# Substitutions in a minibinder against an Rsd/AlgQ family anti-sigma factor

The target is an Rsd/AlgQ family anti-sigma factor from a Gammaproteobacteria bacterium.

Target sequence: MNDDYQYRISNWLGLRQKLLVKIVEIDKITTENLNTTSSQEKINSFCQYLIDYISSGHFEIYHRLMETLENQSPLALDKINRILNSIQDSTDIAVEFNDQYDMHNSKEIDALFRQRLSDLTESLAERFEMEDLLFDHCTNHYGQSLTA

Starting binder sequence: MSREARELLEFFRDVLREIVDEAIAENRDDLDEEDEEYLRSLIRFALRLLRHYIERNPETVSLEELKRIKPFYTFAFRSGVRSFVEEVKAR

This is the structural model for those sequences.
Amino acid sequence: MNDDYQYRISNWLGLRQKLLVKIVEIDKITTENLNTTSSQEKINSFCQYLIDYISSGHFEIYHRLMETLENQSPLALDKINRILNSIQDSTDIAVEFNDQYDMHNSKEIDALFRQRLSDLTESLAERFEMEDLLFDHCTNHYGQSLTA
Amino acid sequence: MSREARELLEFFRDVLREIVDEAIAENRDDLDEEDEEYLRSLIRFALRLLRHYIERNPETVSLEELKRIKPFYTFAFRSGVRSFVEEVKAR
Repeated sequence: MNDDYQYRISNWLGLRQKLLVKIVEIDKITTENLNTTSSQEKINSFCQYLIDYISSGHFEIYHRLMETLENQSPLALDKINRILNSIQDSTDIAVEFNDQYDMHNSKEIDALFRQRLSDLTESLAERFEMEDLLFDHCTNHYGQSLTA
Repeated sequence: MSREARELLEFFRDVLREIVDEAIAENRDDLDEEDEEYLRSLIRFALRLLRHYIERNPETVSLEELKRIKPFYTFAFRSGVRSFVEEVKAR
């Protein structure tokens, strides 16, 4: 139980690390090379890692973090709900980015790519902060129970 | 994809559709057609993510676990729908 929890968290943070590498890679794409085959491959790879990370959070990680919480007050649940709503906002931005630039749509990469990428990366930074707050909230309550 | 996984996706779709239908009915005076289309797209986005998760990790995904967390997902999805409606009302 504790080993599975740690394994899942470790894998998730590893996936975040891979996504950050992909962000650095895709950030090097310029307007001059935007529609090259190399840039298309980088965008496609980024979109796959992005969706992998987001789906892992929603369907594997967040509920496991919540399972470490017992006897939560209505106020604590309200705080967690606000964190989850903020995470959802970044999910919406990420899915919209992926819908716009996924090669499945067969669309050319438009002039707004750099702006939309910038908006997405800002949103992801906020998401990582909210995920860290959720993690700290869950582990702090668990740790307090163990030491008290 | 397995028959069990397909049935789970359909079950989630029905639940999420009910949430969206209720929100639209309760707020019809404030929502235009584009707002309603956006709310319905949230169902598609949620199911796309769930399908991706199931298909990406077929050996490690616990369909029983996904069924158990349905109340959590329902709560989070409803909160997201409510947040969008509040944003629209603030326009």

All structures and changes in binding described here come from computation, not from measurement.

## 1. Mutant H52R

With H52R, in the binder's second helix, predicted binding goes down. Neither the starting design nor the mutant can be placed reliably on the target, so no contact explains why arginine fares worse than histidine. The starting design remains the current lead.

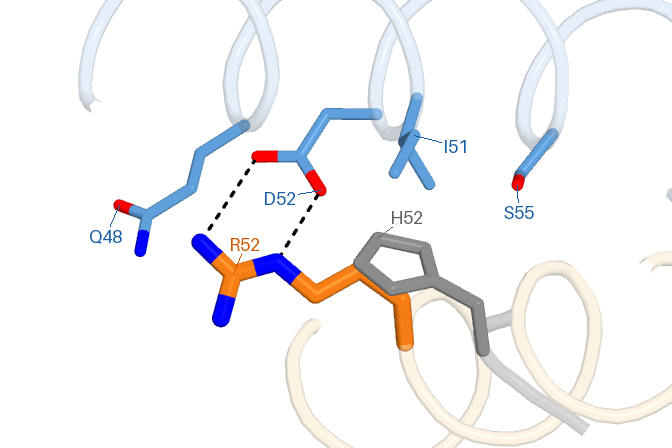
Binder substitution H52R, with the old side chain in gray, the new one in orange, and target residues Q48, I51, D52 and S55 in blue. Throughout, dashed lines are the polar contacts of just the one model drawn; the description keeps to bonds found in a majority of the models.

## 2. Mutant I69R

Under I69R, in the binder's third helix, the interface is predicted to become stronger. The binder, previously of uncertain placement, now adopts a defined position in which R69 forms a salt bridge with target E67. Isoleucine cannot pair with a carboxylate, and the new charge plausibly helps to orient the helix. I69R is carried forward.

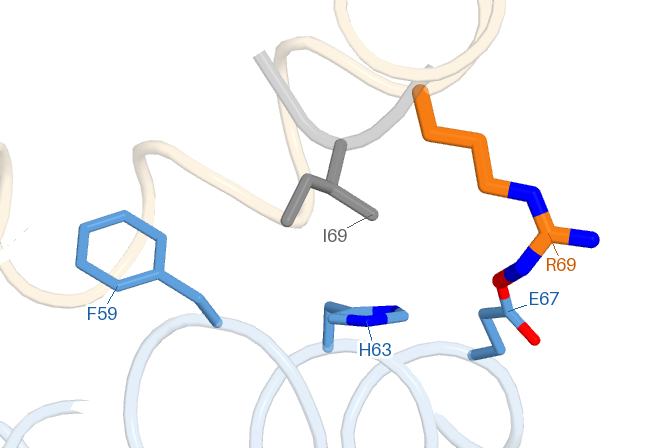
Binder substitution I69R, shown with target F59, H63 and E67.

## 3. Mutant L50T

If the binder undergoes L50T, its complex is expected to form far less readily. In the current lead, L50 of the second helix rests against target F59; with threonine, the binding mode becomes uncertain. A short, polar side chain probably covers the aromatic ring poorly, and threonine is also less suited to a helix. Leucine is retained.

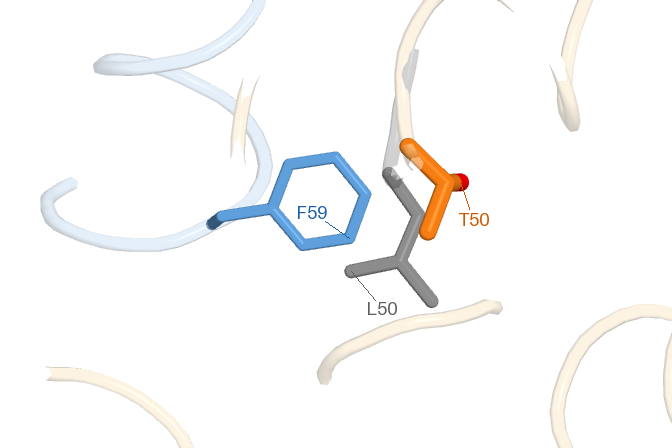
Binder substitution L50T, shown with target F59.

## 4. Mutant F72H

The modelled grip of the F72H mutant neither tightens nor loosens appreciably. On the binder's third helix, F72 lies against target H63, M66 and E67, whereas histidine keeps only the M66 contact. A smaller, more polar ring thus seems adequate in this background, but it offers no clear advantage and is not adopted.

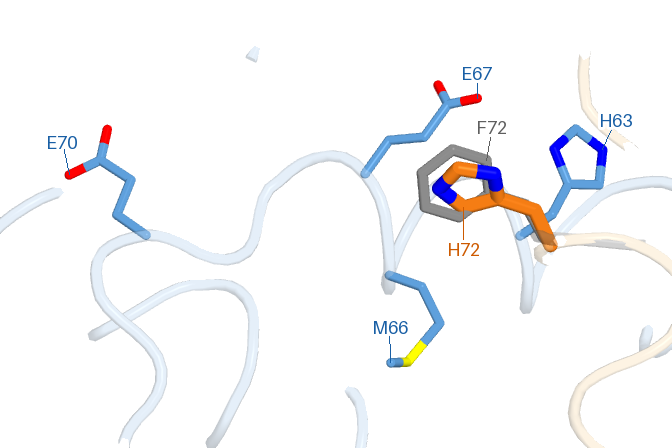
Binder substitution F72H, shown with target H63, M66, E67 and E70.

## 5. Mutant L49E

With L49E, predicted binding goes down sharply. L49 projects from the binder's second helix into a largely nonpolar patch formed by target I51, I54, S55, F59 and V95. The mutant has no dependable bound arrangement, probably because burying a carboxylate here would strip it of water without supplying a compensating charge. The current lead keeps L49.

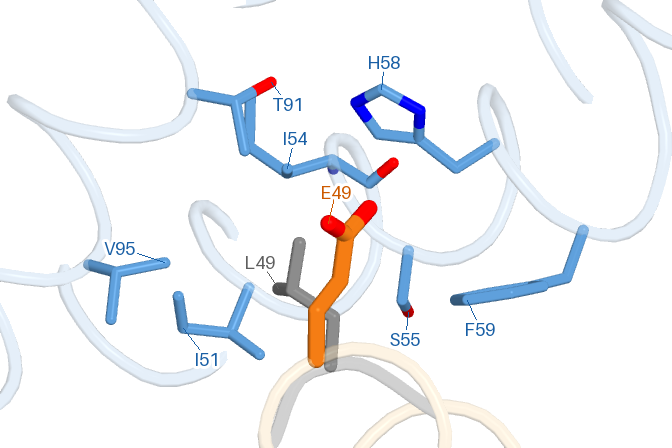
Binder substitution L49E, laid onto the earlier design's pose, with target I51, I54, S55, F59 and V95 among the residues drawn.

## 6. Mutant R56L

Under R56L, the computed interface becomes much weaker. R56, late in the binder's second helix, forms a salt bridge with target D52. Leucine cannot replace that interaction, and the mutant no longer docks convincingly, which suggests that the charge pair helps to fix this end of the helix. Arginine stays.

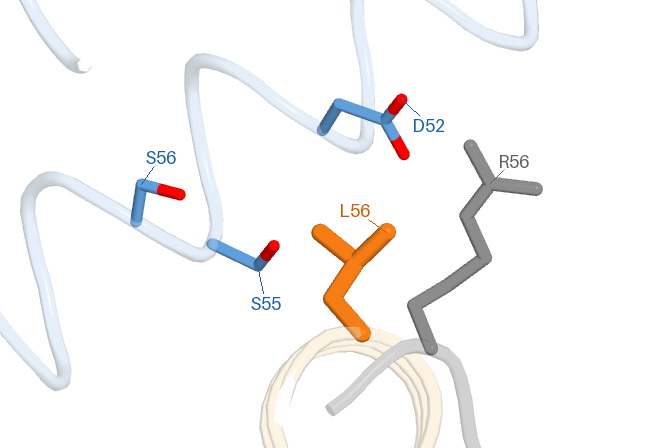
Binder substitution R56L, shown with target D52, S55 and S56.

## 7. Mutant F77K

If the binder acquires F77K, its complex is predicted to form less readily. F77, in the third helix, only grazes target Q88, yet the lysine mutant loses a well-defined position. So faint a contact does not explain the result; the phenylalanine may instead support the binder's own fold. The substitution is discarded.

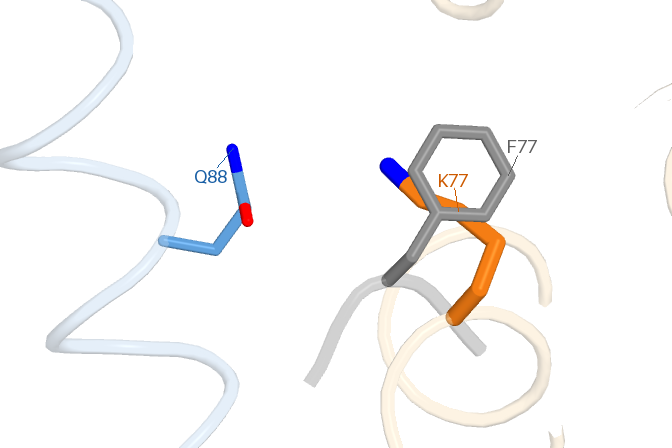
Binder substitution F77K, shown with target Q88.

## 8. Mutant N57F

The predicted grip of the N57F mutant tightens greatly. N57, in the loop after the binder's second helix, has no persistent partner on the target, whereas phenylalanine lies against target D52.

Binder R69 also changes partners, leaving target E67 for a salt bridge with E60, a hydrogen bond to the F59 backbone and packing against H63. Meanwhile, binder F12 loses contact with target F59, and binder L49 with target I51. The gain may therefore owe as much to a reseating of the interface as to the new ring's own contact. N57F joins I69R in the current lead.

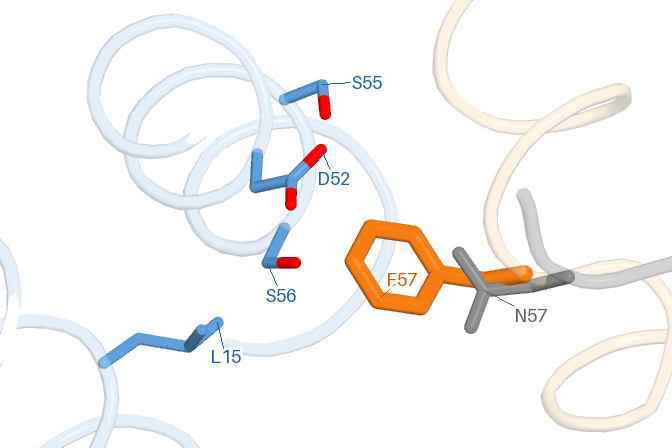
Binder substitution N57F, shown with target L15, D52, S55 and S56.

## 9. Mutant L50F

With L50F, computed binding falls steeply. Both side chains contact target F59, but the surroundings change. Binder F57 leaves target D52, and binder R69 loses its bonds to target E60 and the F59 backbone. New packing by binder F12, F72 and Y73 evidently does not compensate. Taken with L50T, this suggests that the position needs a nonpolar side chain of about leucine's size, and L50 is kept.

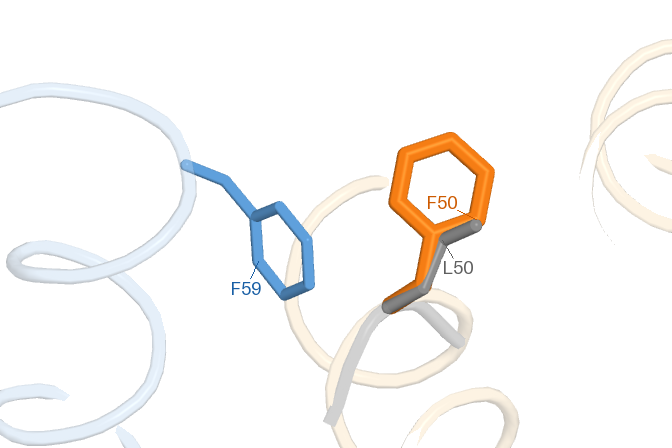
Binder substitution L50F, shown with target F59.

## 10. Mutant R69K

Under R69K, the interface is expected to become far weaker. Although close to the like charge of target R64, binder R69 pairs with target E60 and hydrogen bonds to H63 and the F59 backbone. Lysine instead forms a salt bridge with target E67, while hydrogen bonds from binder Y73 to the target F59 backbone and from binder S79 to target N85 disappear. Positive charge alone appears insufficient, presumably because arginine's broad guanidinium group can engage several partners at once. R69 remains.

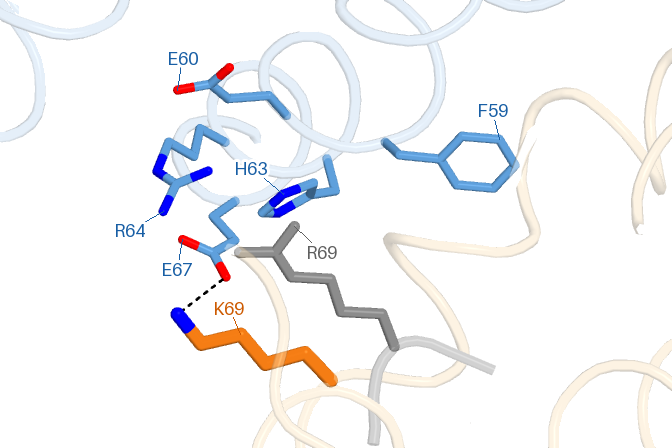
Binder substitution R69K, shown with target F59, E60, H63, R64 and E67.

## 11. Mutant F72E

If the binder undergoes F72E, the modelled complex forms much less readily. Binder F72 now sits against target Y62, H63 and M66, of which glutamate retains only H63. Binder R69 also reverts from target F59 and E60 to E67. Since histidine is tolerated in an earlier lead, the likely problem is the negative charge or the loss of a ring that reaches target M66. F72 is retained.

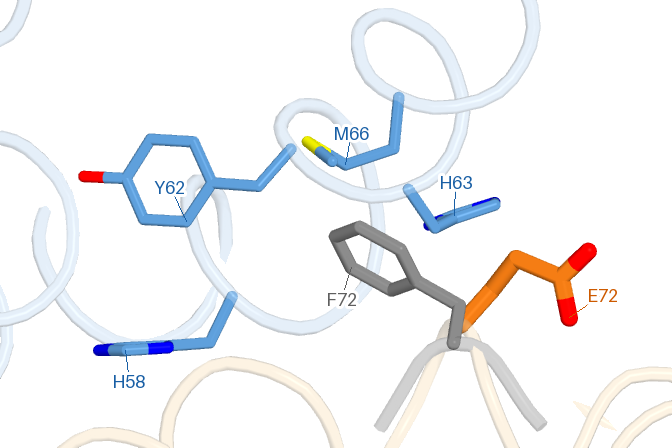
Binder substitution F72E, shown with target H58, Y62, H63 and M66.

## 12. Mutant L49F

The grip of the L49F mutant is predicted to loosen greatly. In the current lead, L49 fits against target I54, F59 and V95, but with phenylalanine no reliable complex emerges. As both a charged and a larger aromatic replacement fare badly, this patch appears to select for shape as well as hydrophobicity. The current lead is unchanged.

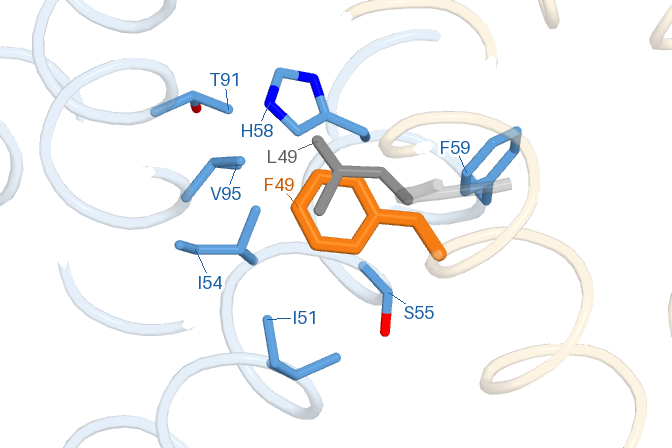
Binder substitution L49F, shown with target residues including I54, S55, H58, F59 and V95.

## 13. Mutant F75Y

With F75Y, in the binder's third helix, predicted binding drops steeply. Phenylalanine brushes target M66 and N81, tyrosine brushes target L77 and N81, and binder L49 gains a contact with target S55. These small differences do not account for so large a loss, although a hydroxyl may be costly in partly nonpolar surroundings. F75 stays.

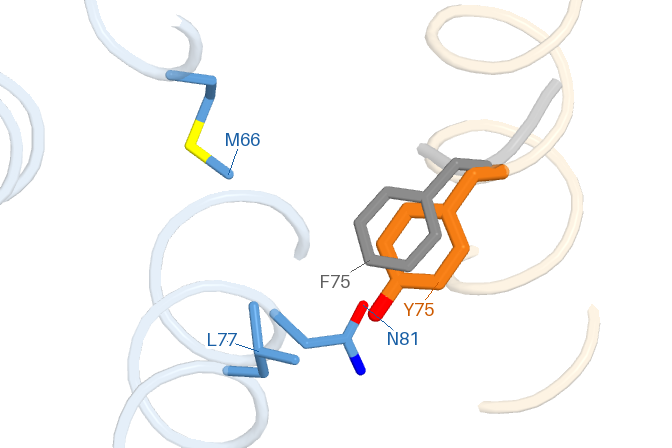
Binder substitution F75Y, shown with target M66, L77 and N81.

## 14. Mutant S79R

Under S79R, the modelled interface becomes much weaker. S79, on the binder's third helix, hydrogen bonds to target N81 and N85, whereas arginine merely leans on N81. Farther away, binder F45 loses target D92, and binder R69 loses its bonds to target E60 and H63. The small serine probably allows a close approach that a long side chain obstructs, and it is retained.

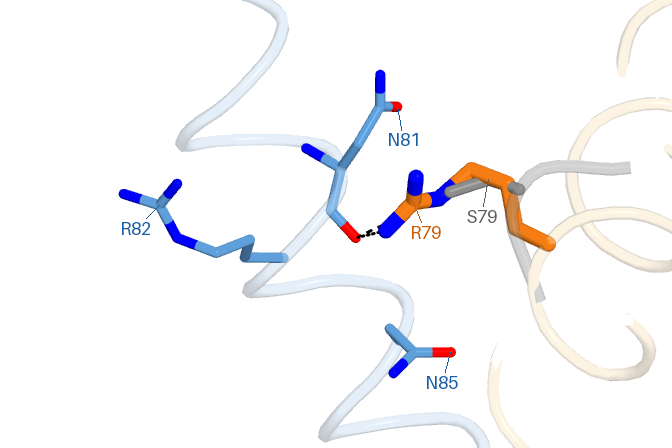
Binder substitution S79R, shown with target N81, R82 and N85.

## 15. Mutant Y53T

If the binder takes on Y53T, its complex is expected to form far less readily. Y53 extends from the second helix across target S55, S56, F59 and E60. Threonine reaches only F59, and the salt bridge between binder R69 and target E60 is lost. The tyrosine thus seems both to cover a broad surface and to support a neighbouring charge pair. The current lead keeps it.

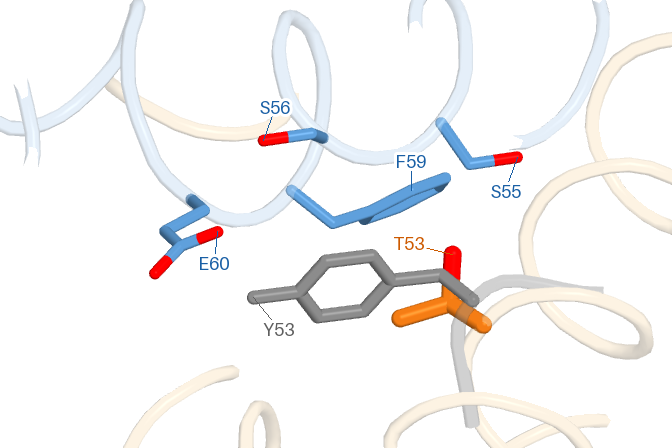
Binder substitution Y53T, shown with target S55, S56, F59 and E60.

## 16. Mutant L42Q

The computed grip of the L42Q mutant tightens. L42, in the binder's second helix, makes only glancing contact with target D92, and glutamine makes no lasting contact at all. The gains lie elsewhere, as binder L49 adds packing against target S55 and H58, and binder R56 against target Q48. A polar residue may suit this acidic edge better and let the helix settle, although the link is indirect. L42Q is carried forward with I69R and N57F.

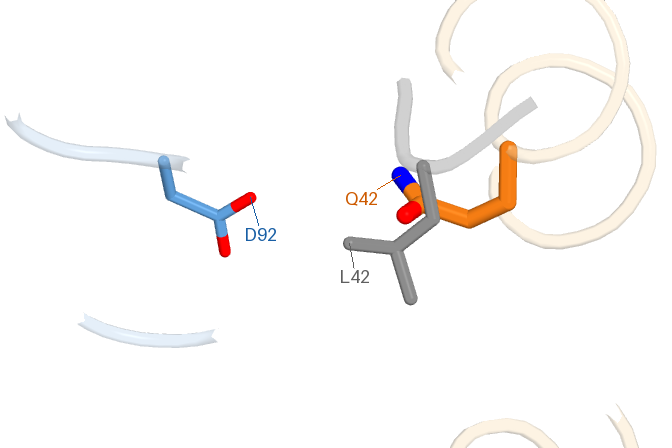
Binder substitution L42Q, shown with target D92.

## 17. Mutant R48E

With R48E, predicted binding goes down. R48, in the binder's second helix, forms a salt bridge with target D99, and glutamate puts a like charge beside that aspartate. Other contacts shift in both directions: binder Y38 gains a hydrogen bond to target D92, for example, while binder L49 exchanges target H58 for V95. Replacing attraction with repulsion is the simplest explanation for the loss. R48 is kept.

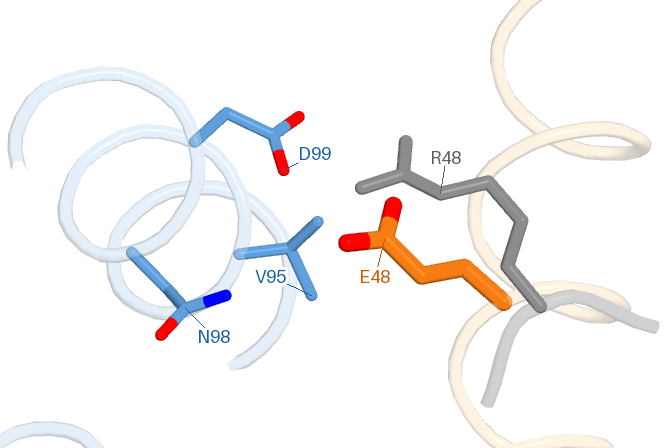
Binder substitution R48E, shown with target V95, N98 and D99.

## 18. Mutant Y53L

Under Y53L, the interface is predicted to become far weaker. In the current lead, Y53 covers target S55, S56, F59 and E60 and also hydrogen bonds to E60; the leucine mutant cannot be positioned with confidence. Neither threonine nor leucine can stand in for it, which suggests a need for the large ring, its far-reaching hydroxyl, or both. The substitution is not adopted.

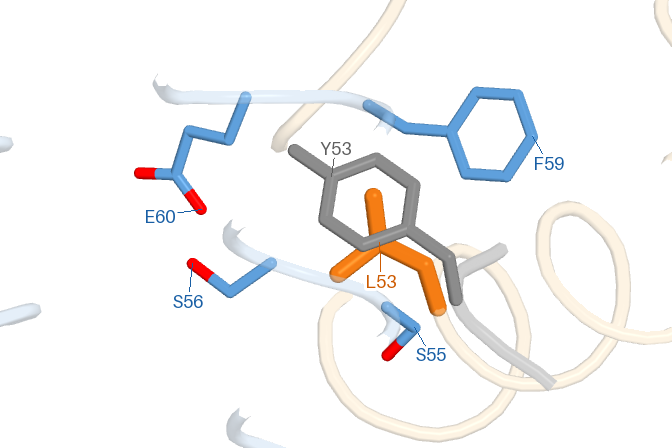
Binder substitution Y53L, shown with target S55, S56, F59 and E60.

## The final design and the preferences of the target

The best design combines L42Q, N57F and I69R. It is predicted to bind far better than the starting design, and its interface is modelled with confidence.

Final binder sequence: MSREARELLEFFRDVLREIVDEAIAENRDDLDEEDEEYLRSQIRFALRLLRHYIERFPETVSLEELKRRKPFYTFAFRSGVRSFVEEVKAR

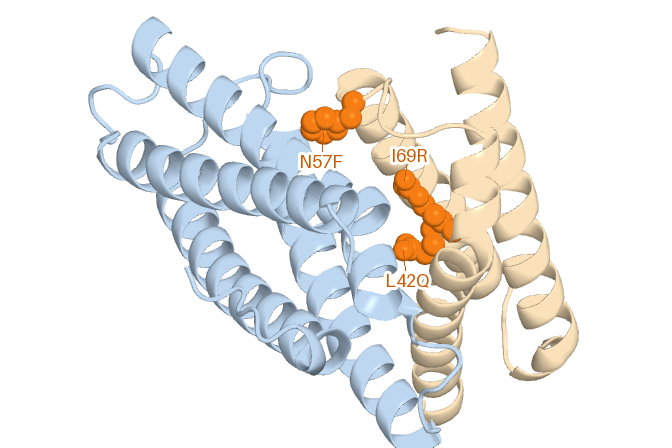
The whole final complex, with the target in pale blue, the binder in pale orange, and the side chains changed by L42Q, N57F and I69R as orange spheres.

The predictions favor a binder that surrounds target F59 with well-fitted nonpolar and aromatic side chains, here F12, L49, L50, Y53 and Y73. Among the residues tried, leucine is preferred at binder positions 49 and 50 and tyrosine at 53. On the third helix, binder F72 and F75 cover a second patch around target M66 and L84. Position 72 appears to need a ring, and position 75 favors phenylalanine over tyrosine.

Around these patches, the models favor specific polar partners. Arginines at binder positions 48, 56 and 69 pair with target D99, D52 and E60, respectively, and binder S79 bonds to target N81 and N85. At the margins, phenylalanine is preferred at binder position 57 and glutamine at 42, possibly for their effects on how the rest of the interface sits.

The predictions disfavor glutamate at binder positions 48, 49 and 72, added bulk at 49, 50 and 79, and smaller side chains at 50, 53 and 56. They also caution against assuming that a lightly contacting residue such as binder F77 is free to vary, or that a conservative exchange such as R69K or F75Y is harmless.